Target, a DUF370 domain-containing protein from Bacillales: MFIHLGGEKIIRSSELIAIFDLSMGKSSKISKQYIAEAMKNKQIEIIGEEENKSLVLTQSKVYYSPISSMTLKKRAHQLLTN

Starting design, a 73-residue minibinder: EFRVYIEEEFEPGTPRIFFSLVEREGGGEEVLERITIVFRSAEEAEELRREVRRARSKEEALAAVFRRILELQ

In silico complex, binder last:
């Protein structure tokens, strides 16, 4: 089962831990600090050249995706419910 | 006024939680945070739900959510 994160990047759905919304730009300082800790010691991959709308946390890597957090949630949900 | 809403989707074998932190002011609602977490069991999701329900501030709710995310790694 695979989830498309934008561009040519596809991940296995089983690797997905969390999806954060970056499009609001008003995340609390506390949220930003926690996200930085979650990203610690992980490889970071930026997908595409467009403005990032979501941050995808997996076991091994962190992806910055141009796809919205709500769209990625729907994609993950559809795979799990189908 | 400050409210925390938790929207959960539980499917056999693939439980997940959708956390929305919402602030109400002046008769409207503004979503401040939107986090999707994929749990491996319904029990793990319910444990977080209980912690968030007991939180007395948005900071406590966020701390509970992120502590759980860090533990899933």
């Amino acid at each position: 089962m695979f989830i498309h994160l934008g561009g040519e990047k596809i991940i296995r759905s089983s690797e997905l831990i969390a999806i954060f919304d970056l499009s609001m730009g008003k995340s609390s300082k506390i949220s930003k600090q926690y996200i930085a800790e979650a990203m610690k010691n992980k490889q970071i991959e930026i997908i595409g050249e467009e403005e990032n709308k979501s941050l995808v946390l997996t076991q091994s890597k962190v992806y910055y995706s141009p796809i919205s957090s709500m769209t990625l949630k729907k994609r993950a949900h559809q795979l799990l419910t189908n | 006024e400050f409210r925390v809403y938790i929207e959960e989707e539980f499917e056999p074998g693939t439980p997940r939680i959708f956390f929305s932190l919402v602030e109400r002011e002046g008769g409207g609602e503004e979503v401040l945070e939107r986090i999707t977490i994929v749990f491996r069991s319904a029990e793990e999701a319910e444990e977080l739900r209980r912690e968030v329900r007991r939180a007395r501030s948005k900071e406590e709710a966020l701390a509970a959510v992120f502590r759980r995310i860090l533990e899933l790694q």

The site centres on a target strand running from Ile17 to Asp21, which pairs with the binder's third strand through the backbones of binder Arg34, Thr36 and Val38. On one side, the binder's second helix lies against target Phe20 and a helix bearing Ile30, Tyr34 and Ile35. On the other, the binder's sheet and a loop meet target Met70, Lys73, His77 and Leu80.

All structures and effects described here are model predictions, untested by experiment. Each round makes substitutions in the incumbent, the best binder so far.

## Round 1: Glu11→Asp, Ile35→Met

Once Glu11→Asp and Ile35→Met are made, the predicted interaction stays about as strong as in the incumbent. Met35 rests on target Phe20 as isoleucine does, suggesting that either nonpolar chain suits the ring. The shorter Asp11 loses contact with target Thr81 at no evident cost. Neither substitution is kept.

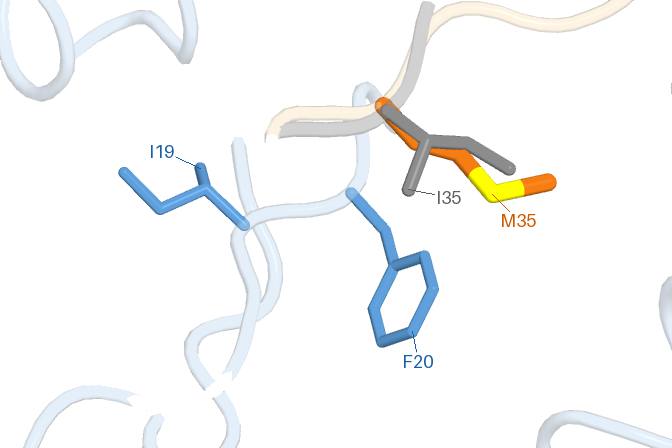
Ile35→Met beside target Ile19 and Phe20, with the old side chain in gray, the new one in orange and target residues in blue. The close-ups each come from a single predicted structure, whose polar contacts are dashed; the description keeps to bonds found in a majority of the models.

## Round 2: Val31→Lys, Leu70→Gln

When Val31→Lys and Leu70→Gln are modeled, the stability of the complex is essentially unaffected. The polar replacements give up the contacts of binder Val31 with target Met24 and of binder Leu70 with target Glu37 and Ala38. These contacts appear to contribute little, and the incumbent stands.

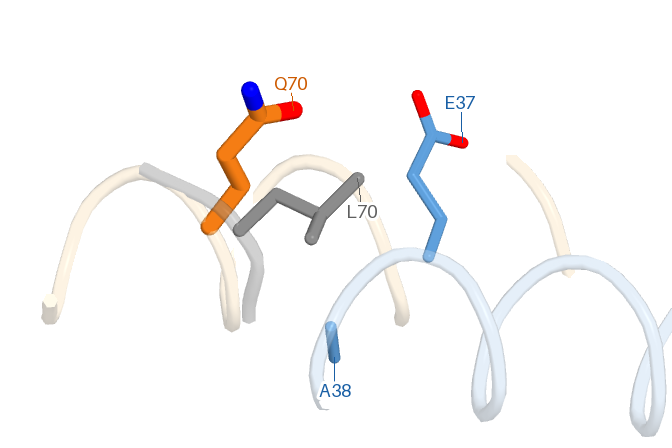
Leu70→Gln near target Glu37 and Ala38.

## Round 3: Phe18→Trp, Ala63→Ser, Phe66→Leu

Little effect on affinity is expected from Phe18→Trp, Ala63→Ser and Phe66→Leu. Binder Trp18 still meets target Met70 and Lys73. Binder Leu66 stays on target Phe20, Ser31 and Tyr34, exchanging Ile35 for Ile30. Binder Ser63 only grazes target Tyr34, but binder Leu70 now reaches that ring. Nonpolar coverage seems broadly conserved, and the incumbent remains.

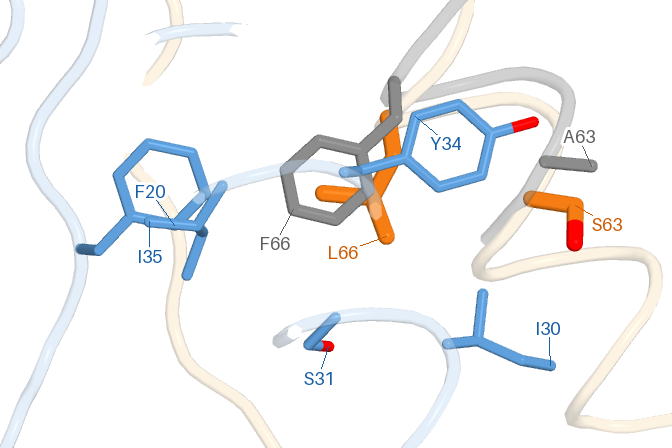
Phe66→Leu and Ala63→Ser with target Phe20, Ile30, Ser31, Tyr34 and Ile35.

## Round 4: Val31→Ile, Glu33→Arg

Once Val31→Ile and Glu33→Arg are made, the predicted interaction is undermined. Binder Glu33 hydrogen-bonds to target Ser31 and the Ser28 backbone, whereas arginine bonds to the target's Lys26 backbone and leans on Ser27. The salt bridge from binder Arg34 to target Asp21 also disappears, and binder Ile31 scarcely reaches target Met24. Replacing a hydrogen-bond acceptor with a long, positive donor is a plausible cause, though it is not isolated. Both substitutions are dropped.

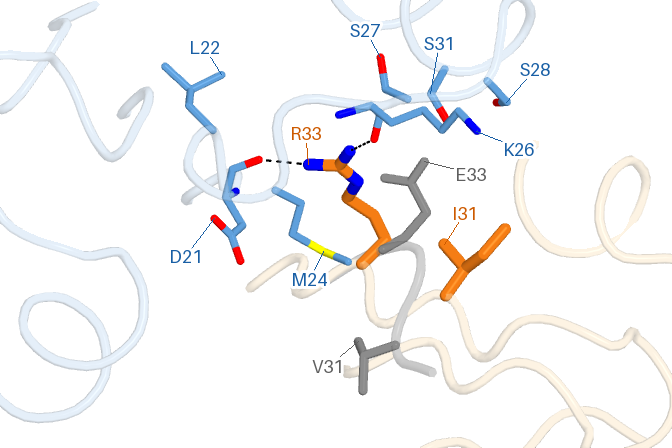
Glu33→Arg and Val31→Ile among target Asp21, Met24, Lys26, Ser27, Ser28 and Ser31.

## Round 5: Arg16→Asn, Ile35→Tyr, Ala63→Leu

When Arg16→Asn, Ile35→Tyr and Ala63→Leu are modeled, the complex is destabilized. Binder Asn16 loses arginine's hydrogen bond to the target Ala76 backbone and most of its contact with His77 and Leu80. Binder Tyr35 retains target Phe20 and adds a hydrogen bond to Ser31, while binder Leu63 stays on target Tyr34. However, the backbone bond between binder Arg34 and target Asp21 breaks, perhaps because the bulky tyrosine disturbs strand pairing. The set is discarded.

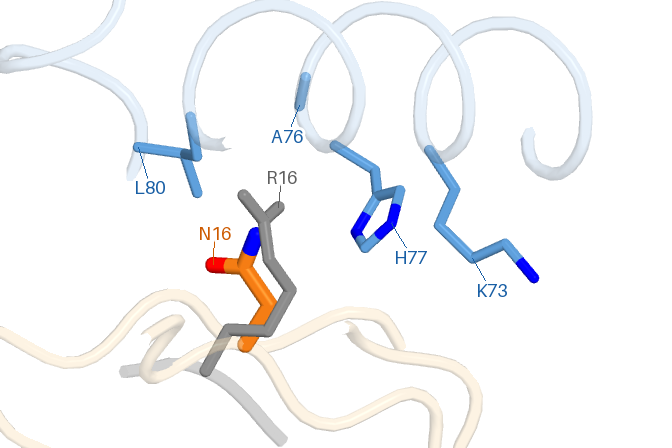
Arg16→Asn near target Lys73, Ala76, His77 and Leu80.

## Round 6: Ile37→Val

No appreciable effect on affinity is expected from Ile37→Val. Isoleucine only brushes target Ile17 and Ala18, so trimming one carbon removes little. Elsewhere, binder Glu25 and Glu30 engage target Lys26 without evident benefit. The incumbent is retained.

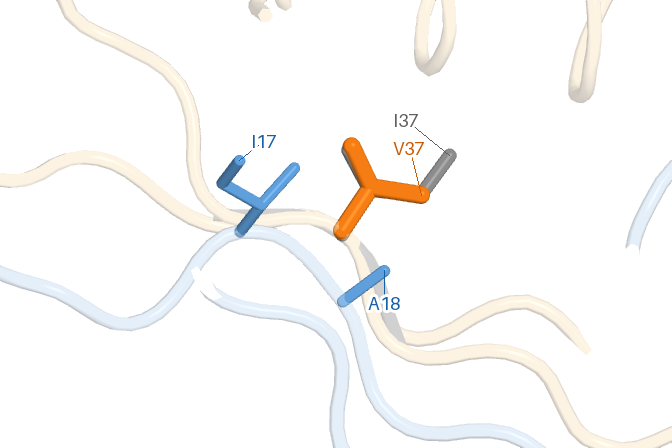
Ile37→Val beside target Ile17 and Ala18.

## Round 7: Thr36→Ile, Ile37→Val, Leu70→Glu

Once Thr36→Ile, Ile37→Val and Leu70→Glu are made, the predicted interaction is roughly preserved. Binder Ile36 keeps the backbone bond to target Ile19 and adds contact with Ser69, while binder Val37 remains marginal. Binder Glu70 lets go of target Glu37 and Ala38, again suggesting that leucine is dispensable here. Nothing is carried forward.

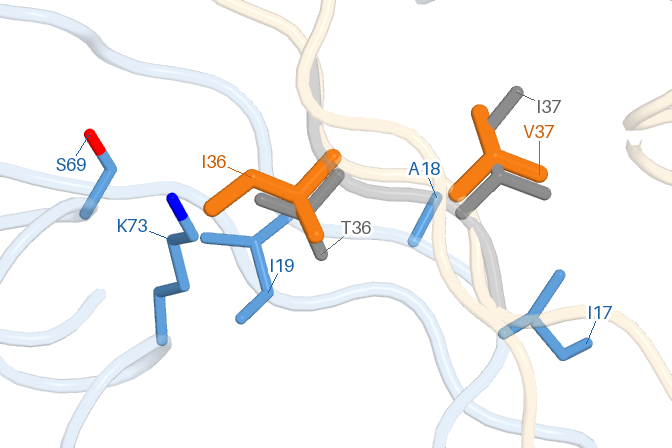
Thr36→Ile and Ile37→Val with target Ile17, Ala18, Ile19, Ser69 and Lys73.

## Round 8: Glu33→Asn, Ile35→Asn, Leu70→Pro

When Glu33→Asn, Ile35→Asn and Leu70→Pro are modeled, the complex is severely destabilized. The binder cannot be placed reliably, so its new contacts are unknown. Asn33 removes the carboxylate that bonds to the target serines, Asn35 puts a polar amide where target Phe20 meets a nonpolar chain, and Pro70 may distort the binder's second helix. Any of these could contribute, and all are rejected.

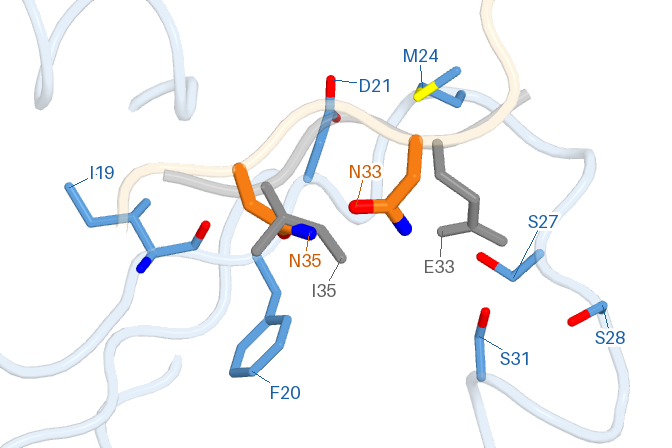
Glu33→Asn and Ile35→Asn, shown with target Phe20, Asp21, Ser27, Ser28 and Ser31.

## Round 9: Gln73→Phe

The expected effect of Gln73→Phe on affinity is negligible. The binder's last residue trades its hydrogen bond to target Lys42 for broader contact with target Ile17, Ala38, Lys42, Leu57 and Thr58. The backbone of binder Leu72 also loses its bond to target Gln59. Nonpolar gains may offset polar losses, and glutamine stays.

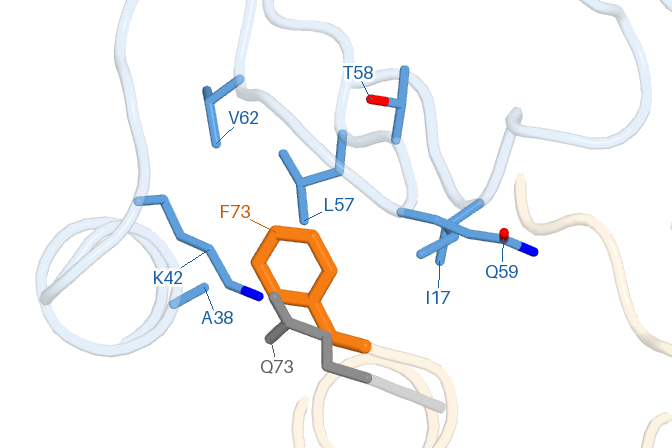
Gln73→Phe among target Ile17, Ala38, Lys42, Leu57, Thr58 and Gln59.

## Round 10: Tyr5→Lys, Thr14→Gln, Thr36→Ile

Once Tyr5→Lys, Thr14→Gln and Thr36→Ile are made, the computed interaction is comparable to the incumbent's. Binder position 5 remains off the interface, and Gln14 meets target Leu80 as threonine does. Binder Ile36 again reaches target Ser69, and binder Glu33 adds a bond to target Ser27, with no clear net gain. The starting design remains the incumbent.

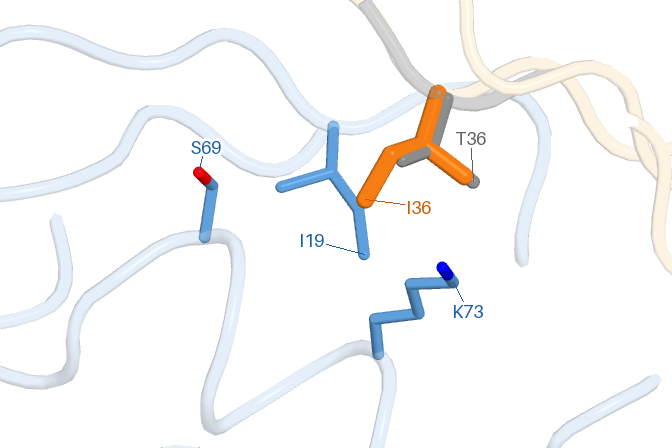
Thr36→Ile beside target Ile19, Ser69 and Lys73.

## Round 11: Glu8→Val

When Glu8→Val is modeled, the complex is stabilized. Neither side chain, on the binder's first strand, makes lasting contact with the target. Elsewhere, binder Glu30 gains contact with target Lys26 and binder Glu33 bonds to target Ser27, but both contacts also arise in neutral rounds and so explain little. Valine's preference for strands may steady the binder's sheet. This variant becomes the incumbent.

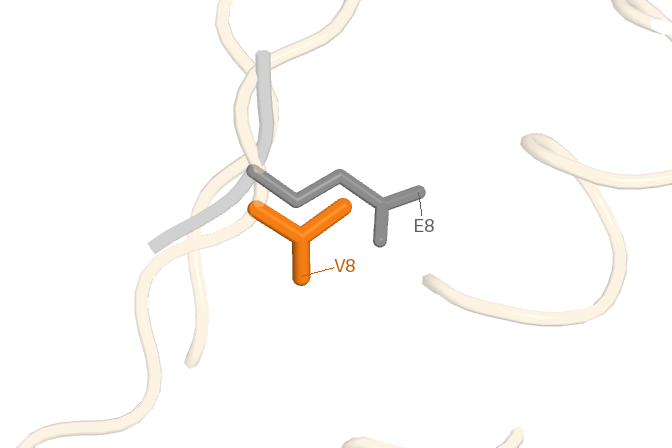
Glu8→Val, with no target residue close enough to show.

## Round 12: Arg16→Thr, Glu30→Arg, Ala63→Arg

The predicted effect of Arg16→Thr, Glu30→Arg and Ala63→Arg on affinity is beneficial. Binder Arg63 lies against target Tyr34, which alanine hardly reaches in the incumbent, and its long chain and flat cationic tip suit an aromatic ring. Binder Thr16 gives up arginine's hydrogen bond to target His77, but binder Glu11 forms one instead. Salt bridges from binder Glu30 to target Lys26 and binder Glu7 to target Lys73 are lost, while binder Ile69 gains target Ala18. Better helix packing may outweigh the losses, although no substitution can be credited alone. All three are carried forward.

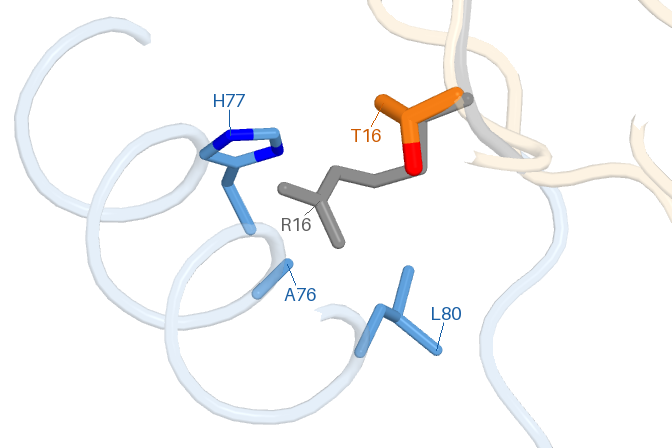
Arg16→Thr near target Ala76, His77 and Leu80.

## Round 13: Glu11→Pro, Ile37→Val, Glu59→Ala

Once Glu11→Pro, Ile37→Val and Glu59→Ala are made, the predicted interaction is weakened. Binder Pro11 touches target His77 but cannot replace glutamate's hydrogen bond, and binder Ala59 largely falls short of target Ile30. The bond from binder Leu72 to target Gln59 is also lost. Since Ile37→Val alone is neutral in round 6, the other two are likelier causes. The incumbent holds.

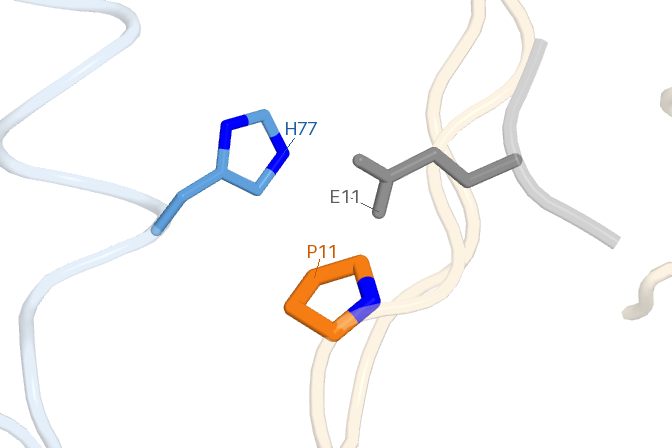
Glu11→Pro beside target His77, with the old binder overlaid on the new pose.

## Round 14: Thr36→Ile, Glu43→Arg

When Thr36→Ile and Glu43→Arg are modeled, the complex is less stable. Binder Ile36 keeps its backbone bond to target Ile19 and adds Ser69, while position 43, in the binder's first helix, stays off the interface. Binder Glu11 loses its bond to target His77, and binder Arg30 approaches target Lys26, where like charges may repel. The pair is not kept.

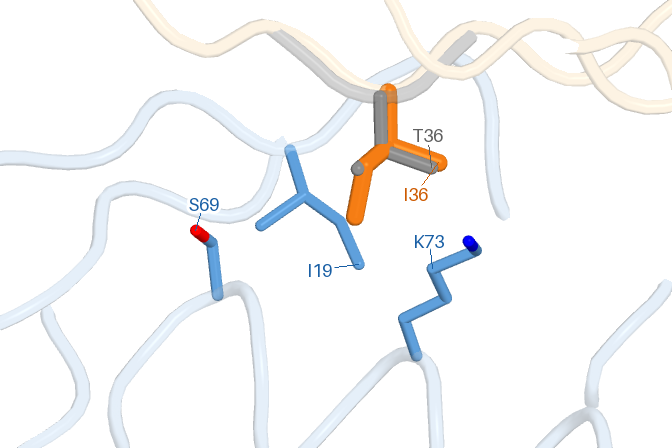
Thr36→Ile with target Ile19, Ser69 and Lys73.

## Round 15: Glu43→Arg

Essentially no effect on affinity is expected from Glu43→Arg alone. Neither residue engages the target, and the incumbent is unchanged. The loss in round 14 therefore points to Thr36→Ile, alone or combined with Arg43. Because isoleucine is tolerated in rounds 7 and 10, its cost seems to depend on the surrounding sequence.

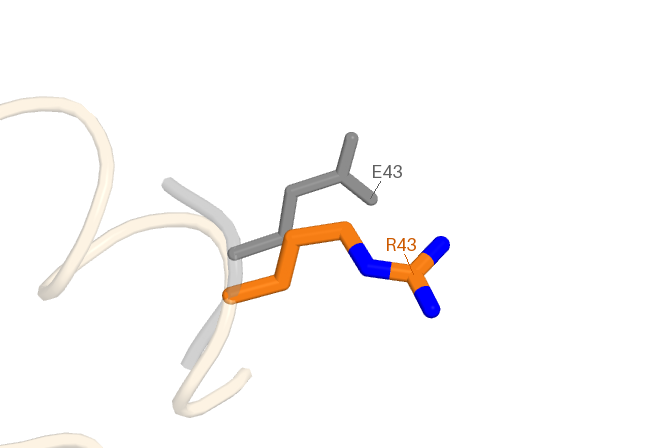
Glu43→Arg, with no target residue nearby to draw.

## Round 16: Ala42→Pro, Lys58→Tyr

Once Ala42→Pro and Lys58→Tyr are made, the predicted interaction is strengthened. These positions, in the binder's first and second helices, have no persistent target contact before or after. The only new contact, between binder Thr16 and target Leu80, does not readily explain the gain, so an indirect effect through the binder's fold is possible. Both substitutions are adopted.

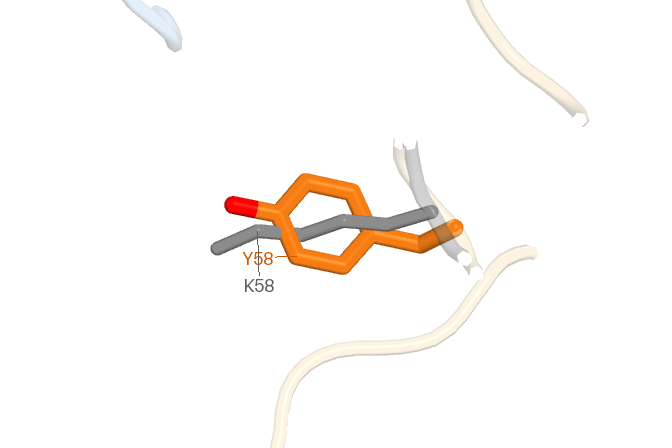
Lys58→Tyr, with no target residue in range.

## Final design

The round 16 variant is the best overall and is predicted to bind far better than the start. It carries Glu8→Val, Arg16→Thr, Glu30→Arg, Ala42→Pro, Lys58→Tyr and Ala63→Arg, and its interface is modeled with confidence.

Final sequence: EFRVYIEVEFEPGTPTIFFSLVEREGGGERVLERITIVFRSPEEAEELRREVRRARSYEEALRAVFRRILELQ

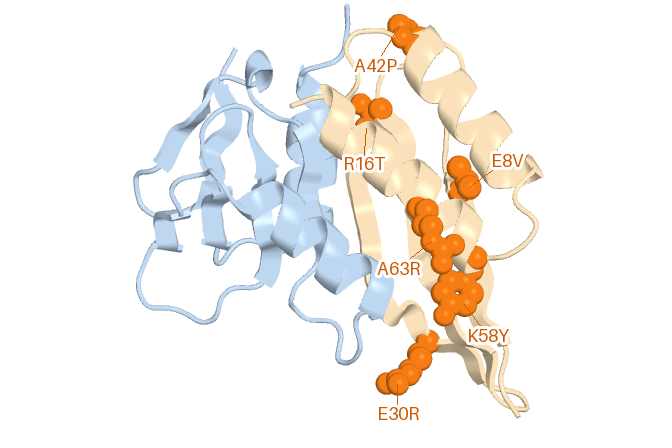
The final complex, with the target in pale blue, the binder in pale orange and side chains that differ from the start as orange spheres.

The predictions favor a binder that pairs the backbones of positions 34, 36 and 38 with target Asp21, Ile19 and Ile17. Along this strand, they favor binder Glu33 to accept hydrogen bonds at target Ser28 and Ser31, binder Arg34 to form a salt bridge with target Asp21, and isoleucine or methionine at 35 against target Phe20. Threonine is the safer choice at 36.

On the binder's second helix, the favored pattern is nonpolar residues at 66 and 69 over target Phe20, with Glu59 and Arg63 long enough to reach target Ile30 and Tyr34. On the other flank, an aromatic residue at 18 lies against target Lys73. Binder positions 31 and 70 tolerate polar residues, and changes away from the interface can also help, as with Val8 and the Pro42 and Tyr58 pair.

The changes to avoid are inferred from combined substitutions and are individually less certain. They are arginine or asparagine at binder position 33, asparagine or tyrosine at 35, proline at 11 or 70, asparagine at 16 and alanine at 59.